# Designing a nanobody against a bacterial nucleotidyltransferase domain

A phenylalanine sits between a proline and a histidine in a loop of our target, a bacterial polymerase beta nucleotidyltransferase domain-containing protein. Nearby helices are rich in glutamate and arginine. What should a nanobody offer such a surface?

Target sequence: MTLLQRLDRERVERREALRLEVRQQLRDVLRRLNPASEVVIFGSVAEPFHFTETSDIDLALAAEPAGLSIYQLTGLLAEEMGRPVDVILLSECRFRDRILEEGELWTLPR

Starting nanobody: QVQLQESGGGLVEAGGSLRLSCLGSGLLSSFVSVGWFRQAPGKEREFVASIIRSGRKTNYADSVKGRFTISRDNAKNTVYLQMSSLKPEDTAVYYCAGVLETGEVVWGQGTQVTVSS

Co-folded model of the target and the binder:
């Protein structure tokens, strides 16, 4: 195995480890903030092998979050996660059905 | 630790089909996802396709969408890559990779696919 081949393997491994680490951190933050009983993650954070060091986090909610505005939630998540977070409302999203079909549903404990 | 072994590579004419197999020495369900990568001489290893443990979500590189299909057969402990409409630019060594819950990636040894014009 050449040096370039080893570096390529290590890059893939590091990025996938990052994706799993980010997902765990995101789950922990969402459990603490508890903005809804369910959230859907989508985009690269939900897709094995597609998340990178520059990737954003994509979330969808069925309705406005409890106790704070969607803008406040987005800002808190971005600060806690150390990367951009995009939060959308499924009721306002043209691609609602695709997100629900292809996204990953997380149920948050009460 | 589960080891991965690819098979099914070979020489095929352009427009032809091949099916690659990735067999685990232990249960593939120990991986949260399994994927295929490929690497041509002098190029970076590139993502081809992936499938999560449940089998419900698959992803494909744009260059193979509509031509390649990833699937899994839990009874045979195998992940497949069905390749069709093959092109000379698909020529590469194809690697199976599995991701553990720890984030560790396990790689197979690779299988050569050569597409002739």
């Amino acid at each position: 195995m050449t040096l370039l081949q080893r570096l390529d393997r290590e890059r893939v491994e590091r990025r996938e480890a990052l994706r799993l680490e980010v997902r765990q951190q995101l789950r922990d933050v969402l459990r603490r903030l508890n903005p809804a009983s369910e959230v859907v993650i989508f985009g690269s954070v939900a897709e094995p092998f597609h998340f990178t060091e520059t990737s954003d986090i994509d979330l969808a909610l069925a309705a406005e979050p409890a106790g704070l505005s969607i803008y406040q939630l987005t800002g808190l998540l971005a600060e806690e996660m150390g990367r951009p977070v995009d939060v959308i409302l499924l009721s306002e999203c043209r691609f609602r059905d695709r997100i629900l079909e292809e996204g990953e549903l997380w149920t948050l404990p009460r | 630790q589960v080891q991965l072994q690819e098979s099914g590579g070979g020489l095929v004419e352009a427009g032809g089909s091949l099916r690659l197999s990735c067999l685990g020495s232990g249960l593939l369900s120990s991986f949260v996802s399994v994927g295929w990568f490929r690497q041509a001489p002098g190029k970076e290893r590139e993502f081809v396709a992936s499938i999560i443990r449940s089998g419900r979500k698959t992803n494909y590189a744009d260059s193979v969408k509509g031509r390649f299909t990833i699937s899994r057969d839990n009874a045979k402990n195998t992940v497949y890559l069905q390749m069709s409409s093959l092109k000379p630019e698909d020529t590469a060594v194809y690697y199976c990779a599995g991701v553990l819950e720890t984030g560790e990636v396990v790689w197979g040894q690779g299988t050569q696919v050569t597409v002739s014009s």

None of these nanobodies has been made or assayed, and all structures and binding outcomes are computed. Residues are numbered sequentially along each chain, not by an antibody scheme. Each design makes its replacements in the best design so far and is compared with it.

## V99L

The model cannot place the starting nanobody reliably, so V99, in its CDR3 loop, has no known partners. What does a slightly longer hydrophobic side chain do here?

Prediction: The design ranks better, and V99L is kept. Leucine lies against the target's E16, P48 and F49, and its extra reach probably lets it span the helix and the loop.

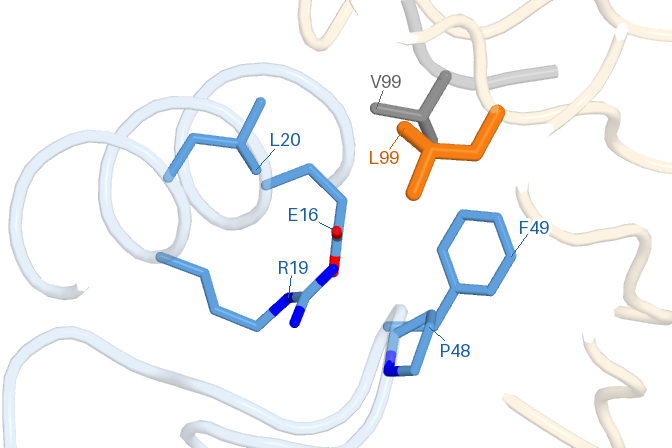
V99L near target E16, P48 and F49, with the old side chain in gray, the new one in orange and target residues in blue. Throughout, dashed lines are the polar contacts of just the one model drawn; only those that persist from model to model count as bonds in the text.

## N59S

In CDR2, N59 rests against the target's E47 and H50. How does the smaller serine compare?

Prediction: Predicted affinity increases, and N59S is carried forward. Serine forms a hydrogen bond with H50, which may outweigh the lost packing. Elsewhere, binder V105 comes away from target F49.

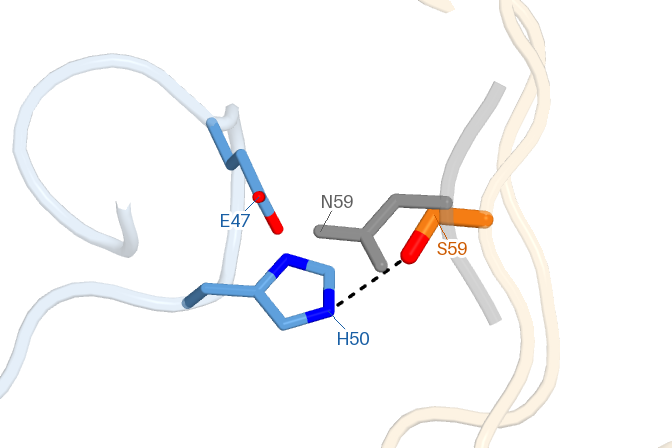
N59S beside target E47 and H50.

## S33F/T102W

CDR1's S33 touches target P48, while CDR3's T102 only grazes target L20. What happens when both become aromatic?

Prediction: The design is predicted to bind much more weakly. F33 meets P48 and F49, but W102 finds no stable partner. Binder V105 regains F49, while framework residues R45 and F47 lose target D8 and F49, respectively. The added bulk may shift the nanobody, though neither replacement can be blamed individually.

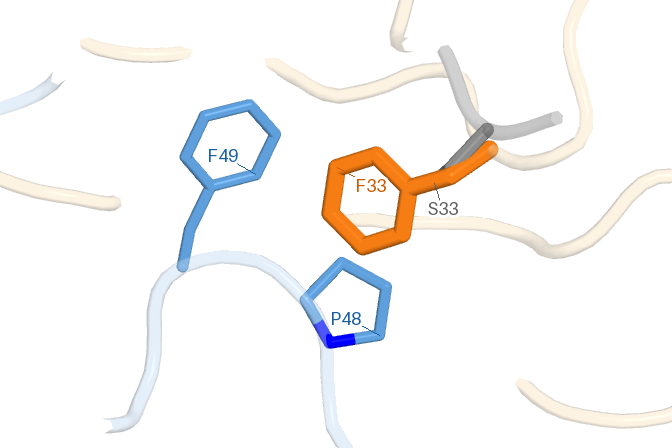
S33F with target P48 and F49.

## L99V

Binder L99 contacts the target's E16, P48 and F49. With serine now at 59, what does a return to valine do?

Prediction: Predicted affinity decreases. Valine still reaches E16 and F49 but loses P48, supporting the idea that leucine's length matters.

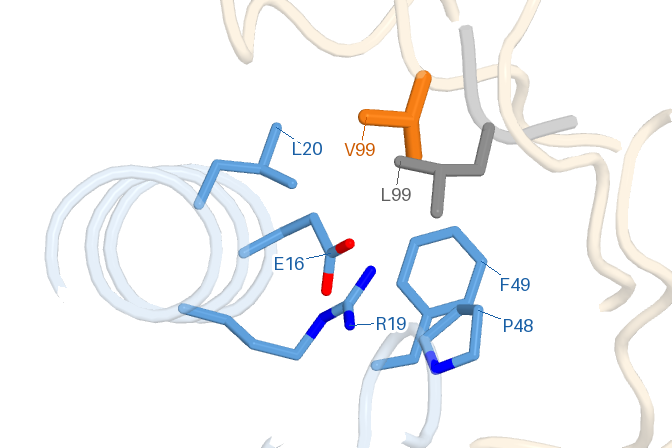
L99V with target E16, P48 and F49.

## S33R

Binder S33 sits against P48, next to the acidic E47 in the target's loop. How does a long, positive arginine fare here?

Prediction: This design is far less likely to bind, by the model, which finds no dependable placement for it. Arginine may be too large for the space beside the proline.

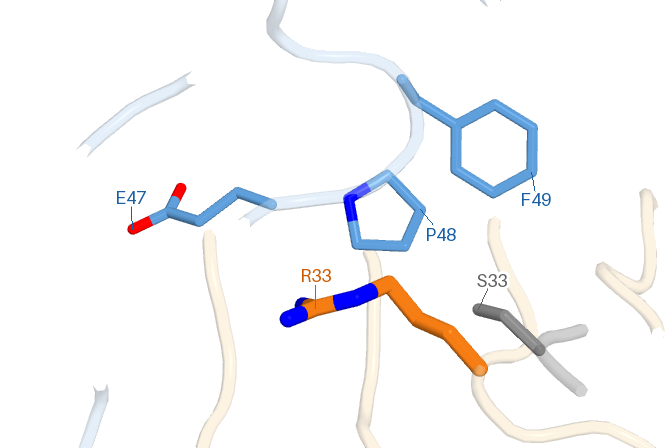
S33R with target E47, P48 and F49.

## E101Y

The binder's E101, in CDR3, makes only glancing contact with target L20. What comes of trading its charge for a tyrosine ring?

Prediction: The design ranks far worse. Tyrosine also just brushes L20, and the salt bridge between binder K57 and target E47 disappears. The local contacts do not explain so large a drop.

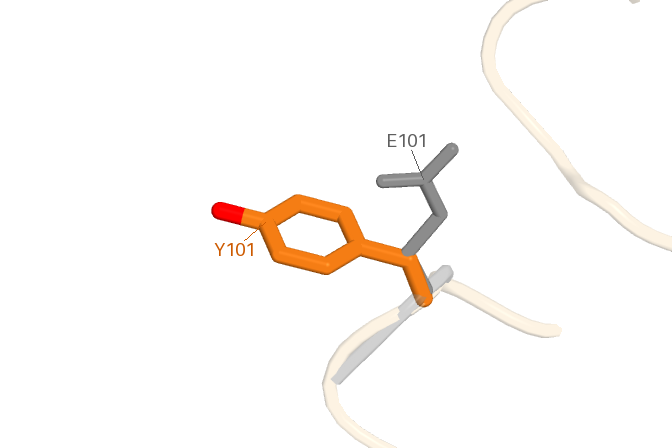
E101Y, with no target residue close enough to be drawn.

## A97R

At the base of CDR3, A97 lies at the edge of contact with target F49. Arginine can stack on aromatic rings, but needs room. How does it do here?

Prediction: The design is predicted to bind much worse, and the model cannot settle on a complex. A long, charged side chain probably does not fit so close to F49.

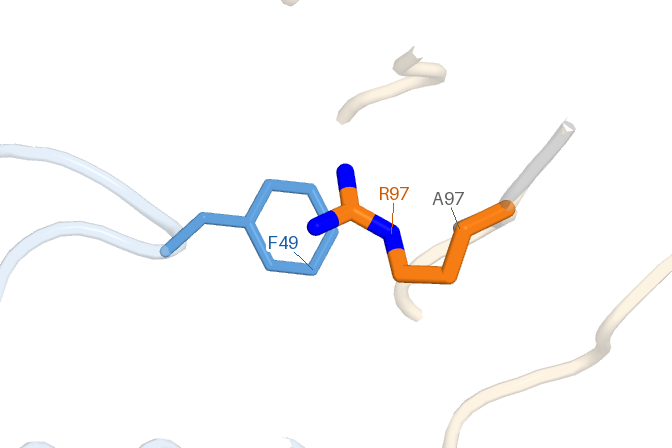
A97R near target F49, with the variant laid onto the earlier design's pose.

## L99N

Binder L99 touches both the acidic E16 and the nonpolar P48 and F49 of the target. How does asparagine, similar in size but polar, compare?

Prediction: It is predicted to bind more weakly. N99 hydrogen-bonds to E16 and keeps F49, which binder V105 now also touches, but P48 is lost. The hydrogen bond apparently does not repay the missing hydrophobic contact.

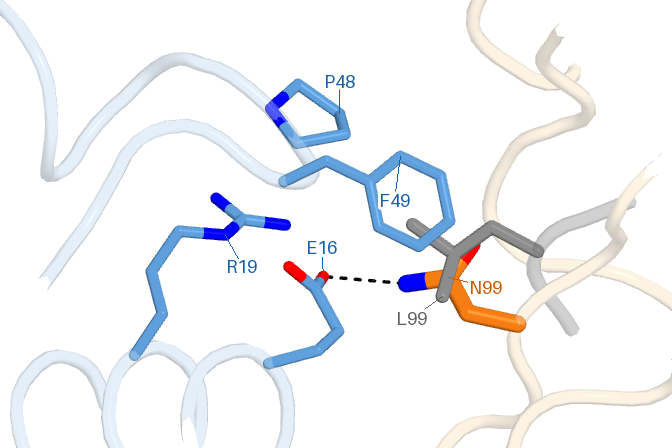
N99 replacing leucine (L99N), with target E16, R19, P48 and F49.

## A97L

Binder A97 scarcely reaches target F49. What about leucine, which adds size without charge?

Prediction: Predicted affinity decreases sharply. Leucine does contact F49, but the salt bridge from binder K57 to target E47 breaks. Together with the arginine result, this suggests that bulk at 97 keeps the target's loop from seating properly.

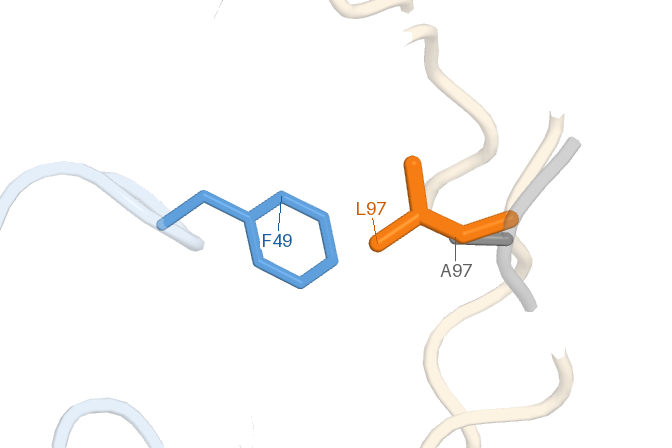
A97L beside target F49.

## S50N

The binder's S50, in CDR2, lies against target F49. Does a somewhat larger polar residue change anything?

Prediction: The design ranks about the same, so serine stays. Asparagine keeps the F49 contact, and the position seems to tolerate a modest increase in size.

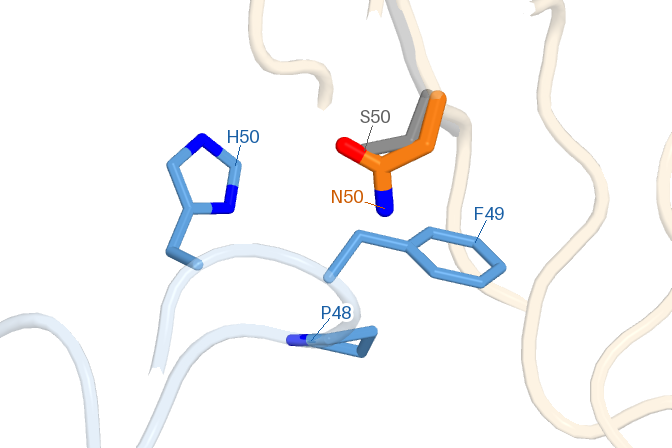
S50N with target P48, F49 and H50.

## S50R

The same serine, touching target F49, now becomes arginine. What does a much longer, charged side chain do?

Prediction: The design is predicted to bind far more weakly. The nanobody adopts a different pose, with R50 hydrogen-bonding to the backbone of the target's E101 and G103. Arginine likely cannot be accommodated beside F49 in the earlier arrangement.

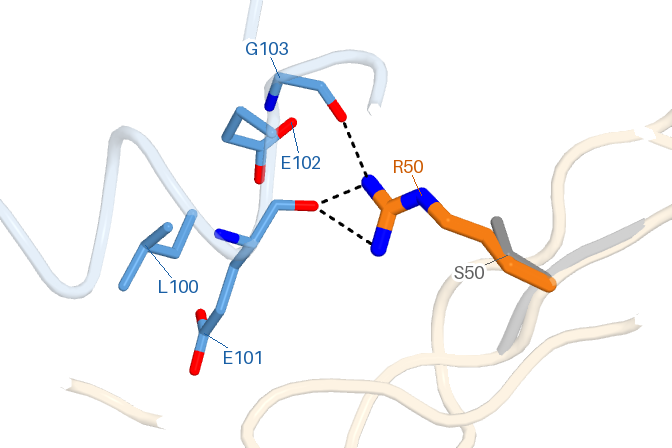
S50R with target L100, E101, E102 and G103, with the old binder laid onto the new pose.

## S33E/G35R

In CDR1, S33 contacts target P48, and G35 lightly touches target F49. How does a pair of opposite charges fare at these positions?

Prediction: The design ranks much worse and has no reliable pose. Both replacements bring size and charge to a nonpolar patch, a plausible cause, but their effects cannot be separated.

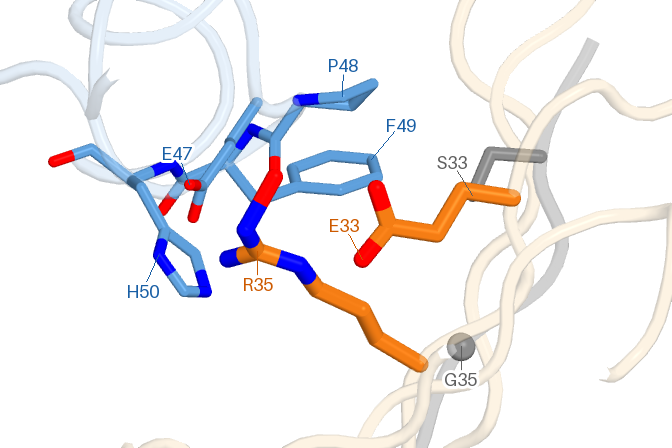
S33E/G35R with target E47, P48, F49 and H50.

## L99Y

Binder L99 sits between target E16 and the P48 and F49 pair. Tyrosine offers a ring and a hydroxyl. How does it suit this mixed setting?

Prediction: By the model, the design is much less likely to bind, and its placement becomes uncertain. The rigid ring is probably too large for the space that leucine fills.

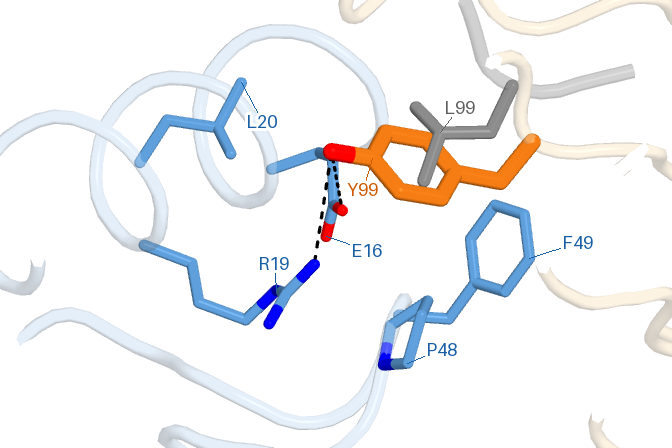
L99Y with target E16, R19, P48 and F49.

## S33A/V105I

Binder S33 touches target P48, and V105, in CDR3, touches target E13. What follows from removing a hydroxyl at one position and adding a carbon at the other?

Prediction: The design is predicted to bind more tightly, and both replacements are kept. A33 still meets P48, while I105 contacts the target's V12, E13, E16 and F49. That broader packing is a plausible cause, although neither replacement is tested alone. The salt bridge from binder K57 to target E47 is lost here too, so it appears to be dispensable.

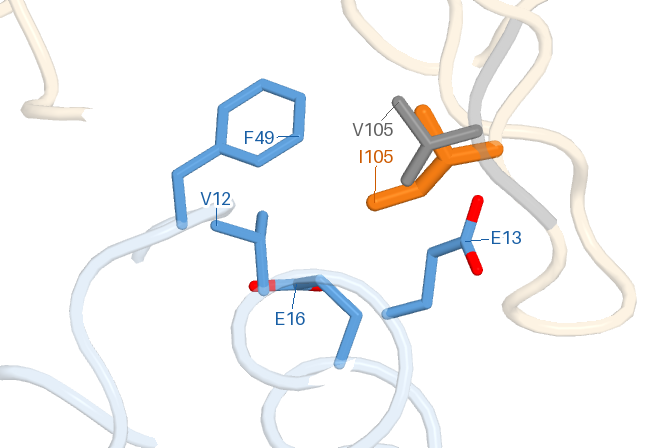
V105I with target V12, E13, E16 and F49.

## G35I

Binder G35 has no side chain and only skims target F49. What happens with a branched, hydrophobic isoleucine?

Prediction: Predicted affinity decreases steeply. I35 touches F49, but binder A33 loses P48, S50 loses F49, and R45 no longer lies against target D8. Isoleucine seems to act as a wedge, occupying room that the target's ring needs.

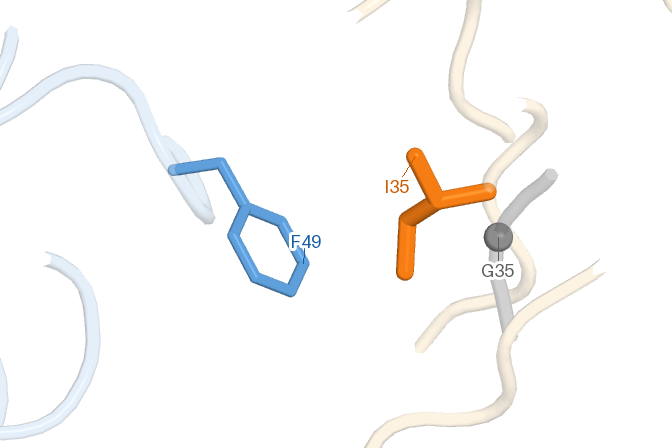
G35I beside target F49.

## G103Q

The binder's G103, in CDR3, sits just within reach of E16 and L20 on the target's helix. How does glutamine fare there?

Prediction: The design is predicted to bind worse. Q103 rests on L20, but binder L99 loses P48, and binder R45 loses its backbone hydrogen bond to target D8. A flexible, polar side chain may gain too little against leucine to offset those losses.

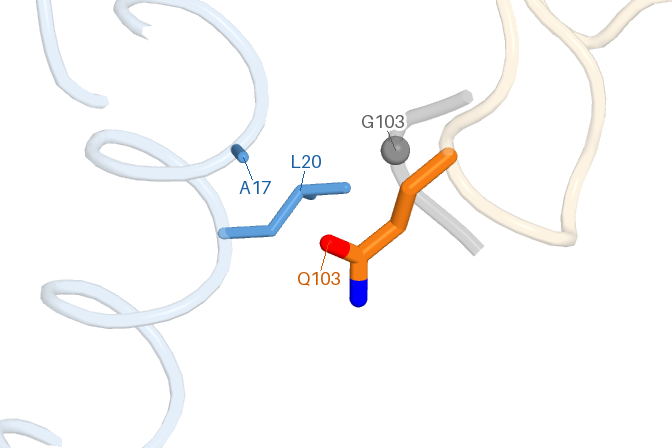
G103Q with target A17 and L20.

## G103F

The same glycine, with its faint contacts to target E16 and L20, now becomes phenylalanine. What does a flat, nonpolar ring do?

Prediction: The design ranks better, and G103F is retained. The ring lies across the target's E16, R19, L20 and R23, although binder R45 stops packing against D8. Leucine and the carbon stems of the charged residues probably form a hydrophobic shelf, which phenylalanine covers better than glutamine does.

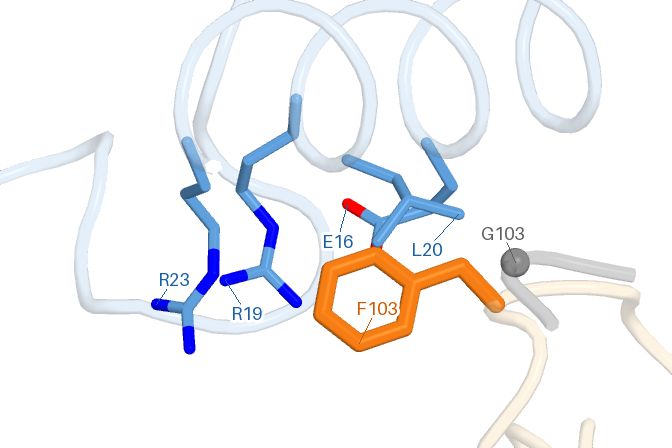
G103F with target E16, R19, L20 and R23.

## A33I

Binder A33 rests against target P48. How does a larger side chain do when it is purely hydrophobic?

Prediction: The design is predicted to bind much more weakly, with no trustworthy pose. Since arginine also ranks far worse here, size looks like the limit at 33, whatever the polarity.

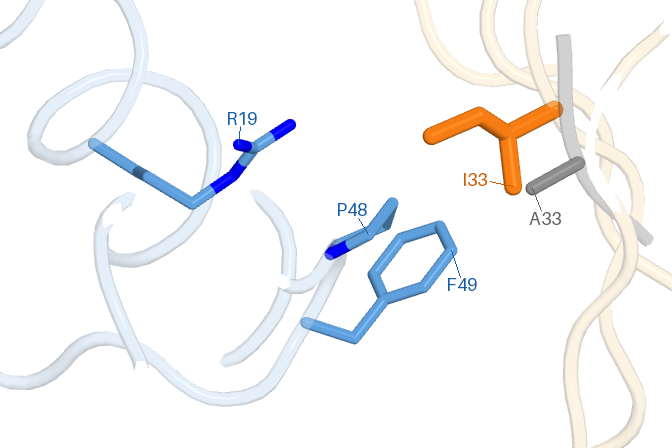
A33I with target R19, P48 and F49.

## L99Q

Binder L99 contacts target E16, P48 and F49. Glutamine is polar like asparagine but reaches farther. How does it compare with leucine?

Prediction: The design is less likely to bind, by the model. Q99 hydrogen-bonds to the target's E16 and R19 but gives up the packing against P48 and F49. An unfavorable approach between binder E44 and target D8 also disappears, yet these gains apparently cannot replace the nonpolar contact.

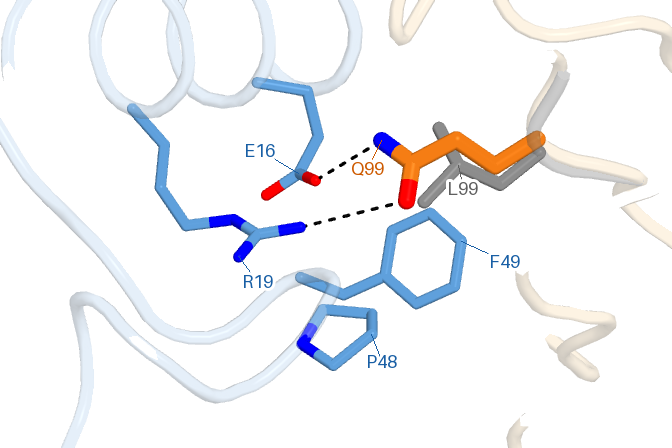
L99Q with target E16, R19, P48 and F49.

## The combined design: S33A/N59S/V99L/G103F/V105I

The best design overall carries these five replacements. It ranks far better than the starting nanobody, and the model places it on the target with confidence.

Final nanobody: QVQLQESGGGLVEAGGSLRLSCLGSGLLSSFVAVGWFRQAPGKEREFVASIIRSGRKTSYADSVKGRFTISRDNAKNTVYLQMSSLKPEDTAVYYCAGLLETFEIVWGQGTQVTVSS

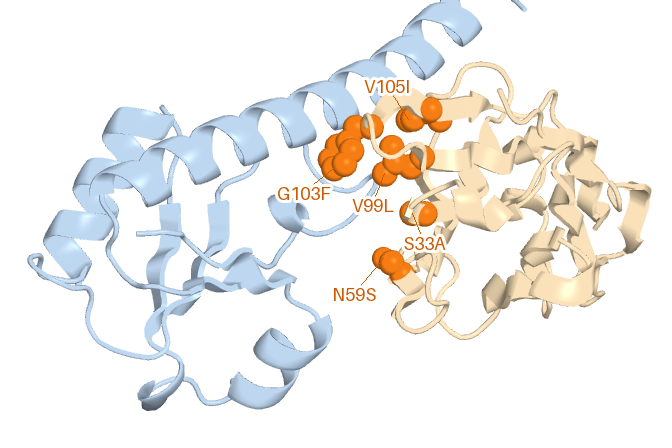
The final complex, with the target in pale blue, the binder in pale orange and the side chains that differ from the start as orange spheres.

## What this target wants from a binder

The modelled interface centers on target F49, surrounded by the binder's F37, F47, S50, L99 and I105. The predictions favor hydrophobic CDR3 side chains of the right size. Leucine at 99 links the helix to P48 and F49, and phenylalanine at 103 covers the patch around L20. Isoleucine at 105 spans V12, E13, E16 and F49, though its benefit is seen only together with A33.

Close to the target's loop, the predictions favor small binder residues: alanine or serine at 33, glycine at 35, alanine at 97, serine or asparagine at 50, and serine at 59 to hydrogen-bond with H50.

Positions that are never varied complete the interface. Binder Q39 hydrogen-bonds to target D8, and E44 forms a salt bridge with R11 despite lying near the like-charged D8. Binder W107 lies against R9 and V12 and hydrogen-bonds to E13, while K57 bonds to the backbone of target E102.

The predictions argue against bulk at binder positions 33, 35 and 97, arginine at 50, tyrosine at 101 and glutamine at 103. At 99, they disfavor shorter, polar and aromatic substitutes for leucine. Throughout, a new contact is no guarantee of better predicted binding: the model favors side chains that cover nonpolar surface while leaving room for F49.